The target is a bacterial cyclophilin-like domain-containing protein.

Target sequence: MTRIRLISGETVLTGTLDGTAVASDFAALLPLDLTLRDFHGIEQIADLPRALDTSAAPESYKPEAGDITLYAPWGNLAIFFRPFQESQGLVRLGRFDTPPDGLTDGPVRLERVD

Starting minibinder sequence: SRHVLNEYYRRRFEAIAEAVEAETGDPEVPRQFRKLIRWVTRQPSLSAARIRRLVETLFFRLGAESEALADELIAVLKEFFAQ

Structure prediction before any mutation:
Amino acid sequence: MTRIRLISGETVLTGTLDGTAVASDFAALLPLDLTLRDFHGIEQIADLPRALDTSAAPESYKPEAGDITLYAPWGNLAIFFRPFQESQGLVRLGRFDTPPDGLTDGPVRLERVD
Amino acid sequence: SRHVLNEYYRRRFEAIAEAVEAETGDPEVPRQFRKLIRWVTRQPSLSAARIRRLVETLFFRLGAESEALADELIAVLKEFFAQ
């Protein structure tokens, strides 16, 4: 389990990455500077610099508010603000301590909290 | 990879991507479509059921509603994995 924070301007969100193989692979990328953009008003997405190893992950996932996920087919991080339908290729990486109401589009920094 | 993404399949996938772009009016569709195709064609194998679920999820995320285009993509992917 890896503690993380996301920094968006003056906003700081804290959370935890799961102890799964794919979440550990994601943690190895940190710290990251990402560009978030809205996707359907339900999630914020950002491209990742490489593919993650999803070989041990379930084939689908039903996201909940506050989830930090990977959409493997697009290779992007997806942060959910509301529930969404079970999605093939979606993989949970972790969750924020408190589900955010939303985030502003644009640059953020995601880093481990040691 | 055990399957070859040759010019025949590239043309088939691009034609579908162009049709989905035209339906949705979203210029990001070809980029997002190509990302999924690159990812899926690198899988060692996929069952017909999983192919259908991936295409359904993709079309939902793209805002695409054409059952005919979804069925065509499913058929092309099934053909690809039957090589």

All structures and binding effects described here are computed estimates that only experiments could confirm.

The first binder mutant, W39->D + F60->T, is predicted to be very harmful, so the starting design remains the baseline. In that design, binder W39 rests against target A72 and P73, and binder F60 against target F84 and Q85. The mutant cannot be placed reliably on the target. Exchanging two aromatic rings for small polar groups probably removes too much nonpolar surface, although the two effects cannot be separated.

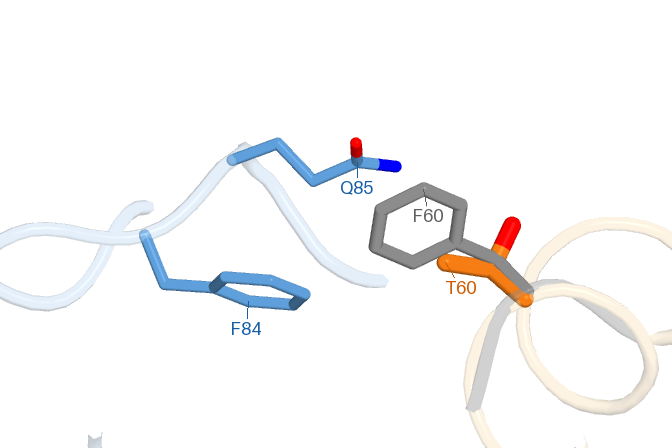
F60->T, overlaid on the baseline pose near target F84 and Q85, with the old side chain gray, the new one orange and target residues blue. Each close-up shows one of several predicted models, with close polar atoms joined by dashes; a bond that most other predictions lack is treated as absent in the text.

L54->V + L62->Y is also expected to hurt badly and is set aside. Binder L54 normally lies against target Q88 and binder L62 against target W74, but the mutant has no dependable binding geometry. Valine may be too short for the first site, or tyrosine too bulky for the second.

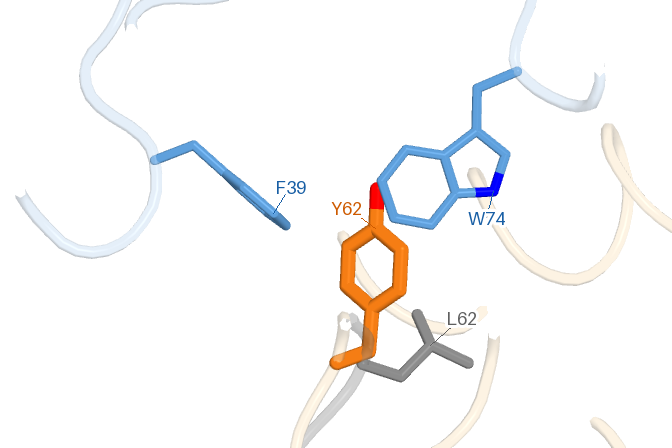
L62->Y, overlaid on the baseline pose near target F39 and W74.

With R31->Y + R61->F, predicted binding is about the same, and the baseline stands. Binder position 31 trades a salt bridge to target D47 for a hydrogen bond. At binder position 61, phenylalanine gives up the salt bridge to target E43 and the contact with target F39, but retains Y71, W74 and the backbone hydrogen bond to H40 while reaching F84. The new aromatic contact may offset the lost charge pairing.

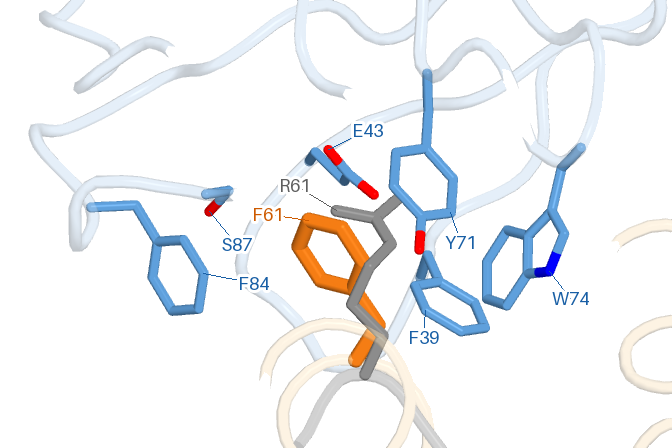
R61->F among target F39, E43, Y71, W74, F84 and S87.

The pair L58->W + F60->V is predicted to be harmless but brings no gain and is not kept. Binder position 58 leaves target W74 and only grazes Y71, while binder V60 holds target F84 without Q85. Nearby, binder L36 gains target Y71 and W74, binder T57 exchanges target Y71 for a hydrogen bond to Q85, and binder K35 loses its hydrogen bond to the target W74 backbone. These shifts may roughly cancel.

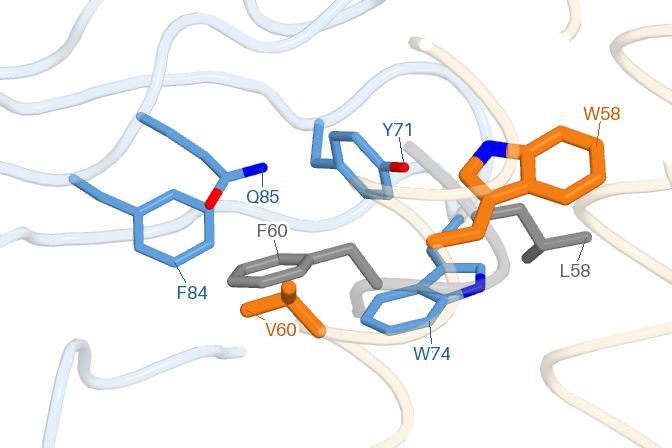
L58->W + F60->V with target Y71, W74, F84 and Q85.

Q32->R + F60->I is predicted to improve binding, and both replacements enter the baseline. Binder R32 preserves the glutamine's packing and backbone hydrogen bond with target W74, although it brings a positive charge close to target R37. Binder I60 retains target F84 but not Q85, which now forms a hydrogen bond with binder T57 as that residue leaves target Y71. The contacts do not clearly explain the gain, and neither replacement can be credited alone.

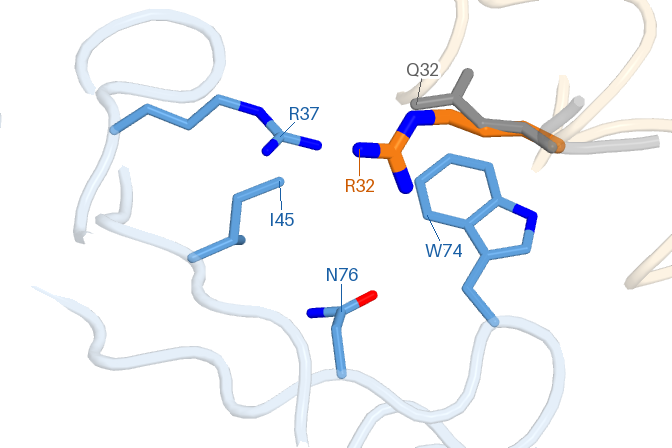
Q32->R with target R37, I45, W74 and N76.

On this new baseline, R61->S is expected to hurt, so arginine stays. Serine maintains the backbone hydrogen bond to target H40 and still meets F39 and W74, but loses the Y71 contact and the E43 salt bridge. Binder L58 also parts from target W74, while binder W39 gains target Q88. Serine appears too short to span this aromatic patch and its neighboring acid.

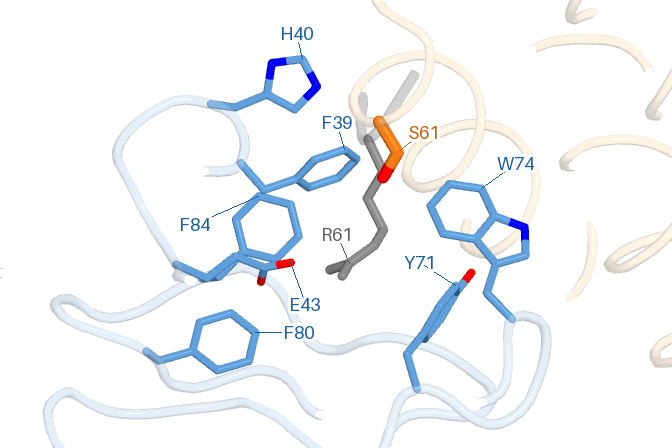
R61->S among target F39, H40, E43, Y71 and W74.

R53->G is predicted to be very helpful and is carried forward. Binder R53 only brushes target E86 and Q88, and glycine remains marginally near Q88. The larger changes lie elsewhere: binder K35 forms a salt bridge with target D47, and binder T57 recovers target Y71 and a hydrogen bond to the Q88 backbone in place of that to Q85. Binder W39 and R50 lose contacts with target G89 and Q88, respectively. Removing a long, little-used side chain may let helix 3 settle more favorably, despite glycine's usual cost in a helix.

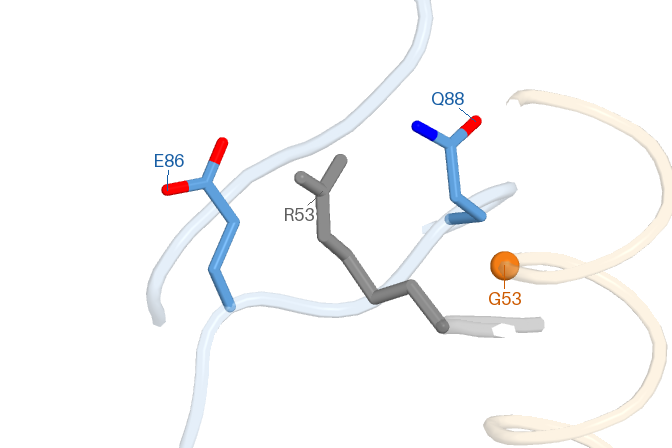
R53->G beside target E86 and Q88.

R32->F + W39->I is predicted to impair binding severely and is dropped. In the baseline, these two residues of binder helix 2 engage one short target helix, with R32 at target W74 and W39 at target A72 and P73. The mutant yields no trustworthy arrangement of the complex, so the damage cannot be traced to either replacement.

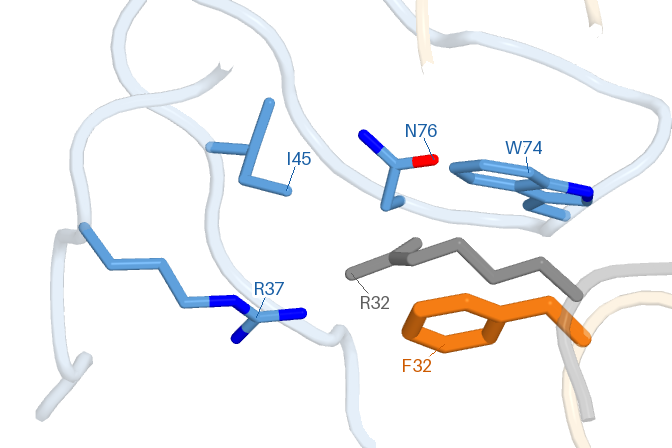
R32->F with target R37, I45, W74 and N76.

L62->M is expected to make little difference, and leucine is retained. Both side chains lie against target W74, which suggests that a flexible nonpolar residue of about this size is sufficient.

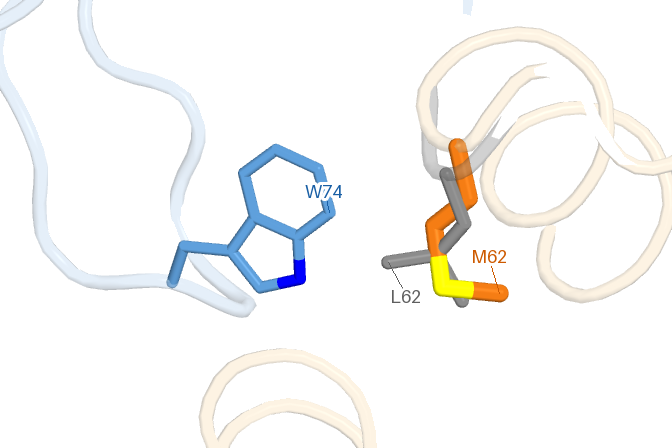
L62->M beside target W74.

A large loss of binding is predicted for L36->H, which is not adopted. Like leucine, histidine touches target P73, and it even adds a hydrogen bond to target Y71. One plausible reading is that taking a polar ring out of water in this largely nonpolar spot costs more than the hydrogen bond returns.

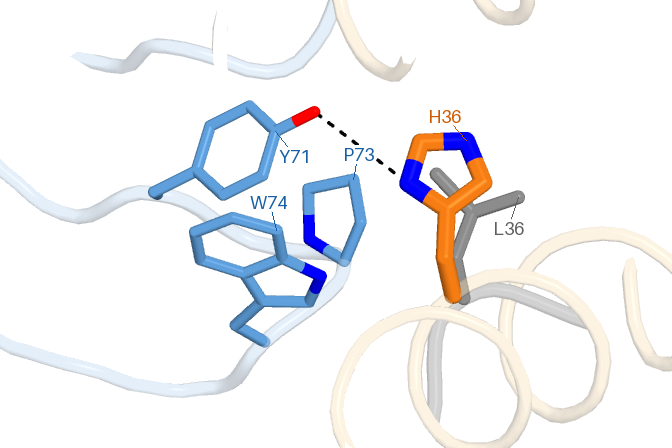
L36->H with target Y71, P73 and W74.

The mutant R61->M is predicted to be harmful, leaving the baseline unchanged. Methionine keeps target F39, W74 and the backbone hydrogen bond to H40, but like serine it loses Y71 and E43. The salt bridge from binder K35 to target D47 disappears too. Phenylalanine, tolerated earlier in a double mutant, also lacks the charge but reaches target Y71 and F84, so broad coverage of the aromatic patch may be what an uncharged residue needs here.

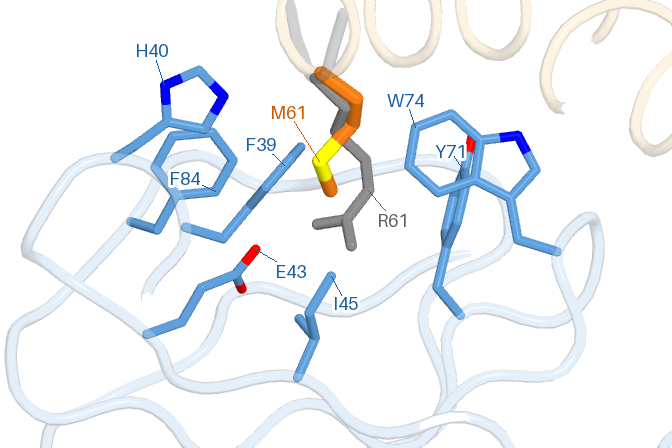
R61->M among target F39, H40, E43, Y71 and W74.

R50->Y is expected to hurt considerably and is not kept. Binder R50 forms a salt bridge with target E59 and a hydrogen bond with Q88. Tyrosine lies against both and hydrogen bonds to the backbones of target E59 and G89, but cannot pair charges. Although binder L54 gains a backbone hydrogen bond to target Q88, binder K35 loses its salt bridge, and binder T57 loses target Y71 and its bond to the Q88 backbone. The ring seems to fit locally at the expense of the wider interface.

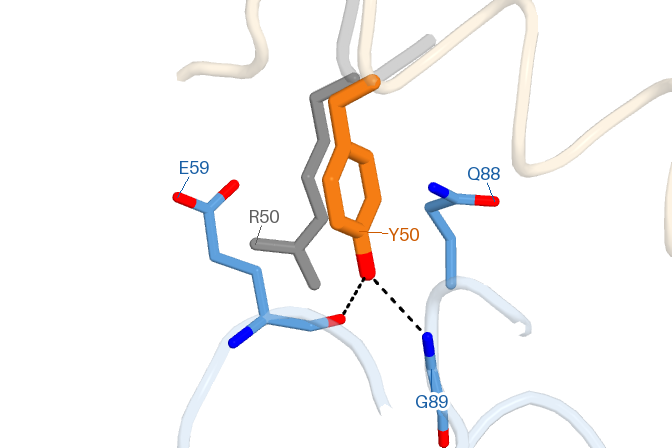
R50->Y with target E59, Q88 and G89.

K35->V is likewise predicted to be very harmful, so lysine remains. Binder K35 lies along target W74, hydrogen bonds to its backbone and forms a salt bridge with target D47. Valine preserves only the packing, which suggests that much of lysine's value comes from the charged tip of its long side chain.

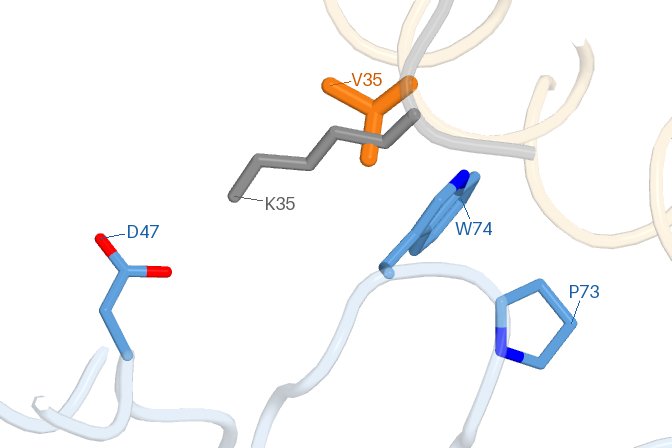
K35->V with target D47, P73 and W74.

L36->F is expected to help and joins the baseline. Phenylalanine sits against target P73, as leucine does. Farther away, binder R50 gains a hydrogen bond to the target E59 backbone, and binder R50 and T57 both close against target Q88. Aromatic rings often stack well on proline, and the contrast with histidine suggests that this site rewards a larger side chain provided it is nonpolar.

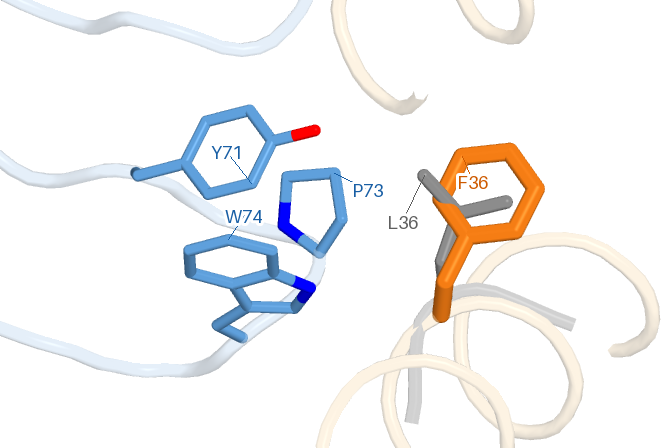
L36->F with target Y71, P73 and W74.

T57->I is predicted to be harmless, without improving on the baseline, and threonine stays. Isoleucine keeps target Y71 and S87 and adds Q85, while giving up Q88 and the hydrogen bond to its backbone. Binder R50 also loses its packing against target Q88. Extra nonpolar surface on a similarly branched side chain may compensate for the missing hydroxyl.

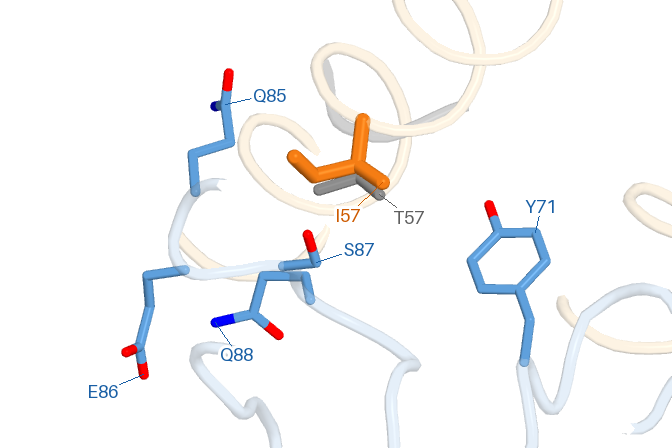
T57->I among target Y71, Q85, E86, S87 and Q88.

R32->S is predicted to impair binding greatly and is discarded. In the baseline, binder R32 stretches across target F39 and W74 and makes a backbone hydrogen bond to W74. With serine, the binder's placement becomes uncertain. Since glutamine also supports a complex, the missing feature is more likely length than charge.

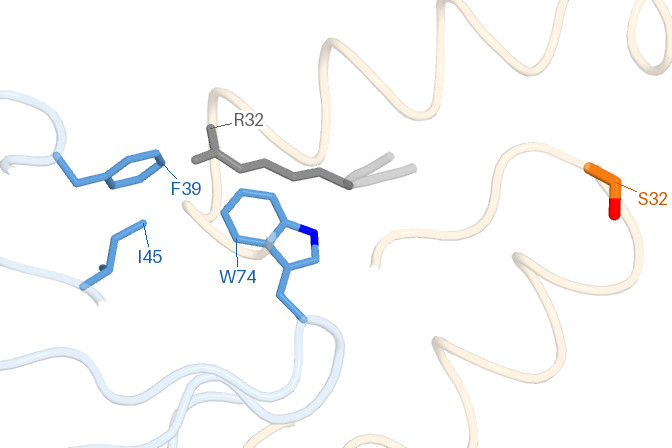
R32->S, overlaid on the baseline pose near target F39, I45 and W74.

W39->I, now made alone, is expected to hurt, and tryptophan is retained. Isoleucine still meets target A72 and P73, and binder F36 gains a backbone-to-backbone hydrogen bond with target P73, but binder R32 loses target F39. The smaller side chain probably covers the alanine and proline less fully than a broad indole ring does.

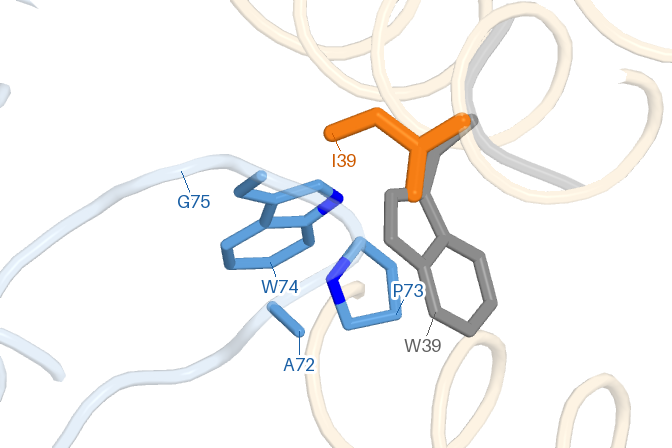
W39->I with target A72, P73, W74 and G75.

R31->V leaves predicted binding essentially unchanged and is not carried forward. Binder R31 forms a salt bridge with target D47, whereas valine makes no lasting contact with the target. That bridge appears dispensable, perhaps because binder K35 already pairs with the same aspartate.

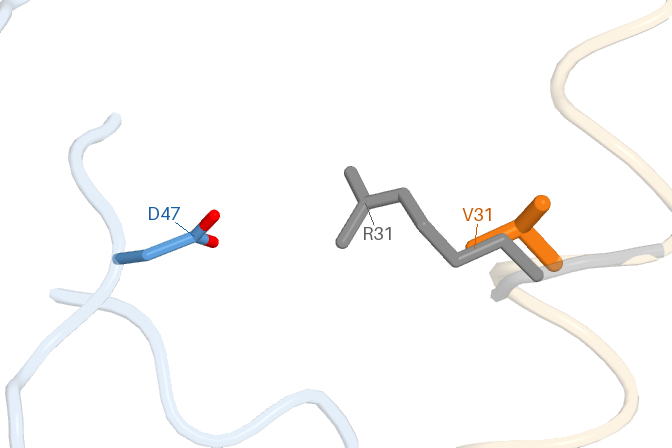
R31->V beside target D47.

The best design of the series carries Q32->R + L36->F + R53->G + F60->I. It is predicted to bind far better than the starting design, and its interface is modelled with confidence.

Final minibinder sequence: SRHVLNEYYRRRFEAIAEAVEAETGDPEVPRRFRKFIRWVTRQPSLSAARIRGLVETLFIRLGAESEALADELIAVLKEFFAQ

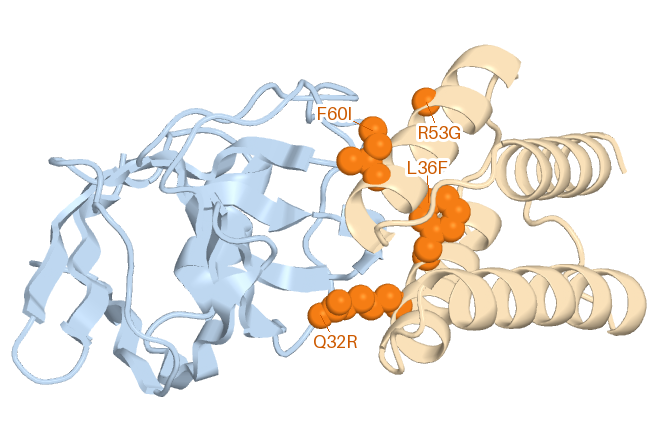
The final complex, with the target pale blue, the binder pale orange and the side chains that differ from the start shown as orange spheres.

The predictions favor a binder that surrounds target Y71 to W74 with nonpolar surface and pairs positive charges with the nearby acids. On binder helix 2, this means a long side chain such as arginine at 32 against target W74, lysine at 35 for target D47, phenylalanine at 36 over target P73, and tryptophan at 39 over target A72 and P73. On binder helix 3, they favor arginine at 50 toward target E59 and Q88, glycine rather than arginine at 53, and arginine at 61 to span target F39, Y71, W74 and E43, with phenylalanine a possible alternative.

Binder leucines at 54, 58 and 62 and isoleucine at 60 complete the surface against target Q88, W74 and F84, although the evidence for 54, 58 and 60 comes only from double mutants. Binder position 31 is permissive, 57 accepts threonine or isoleucine, and 62 accepts methionine. The predictions argue against shortening binder residues 32, 35, 39 or 61 to the small or aliphatic side chains tried, and against histidine at 36 or tyrosine at 50, even though both form new hydrogen bonds.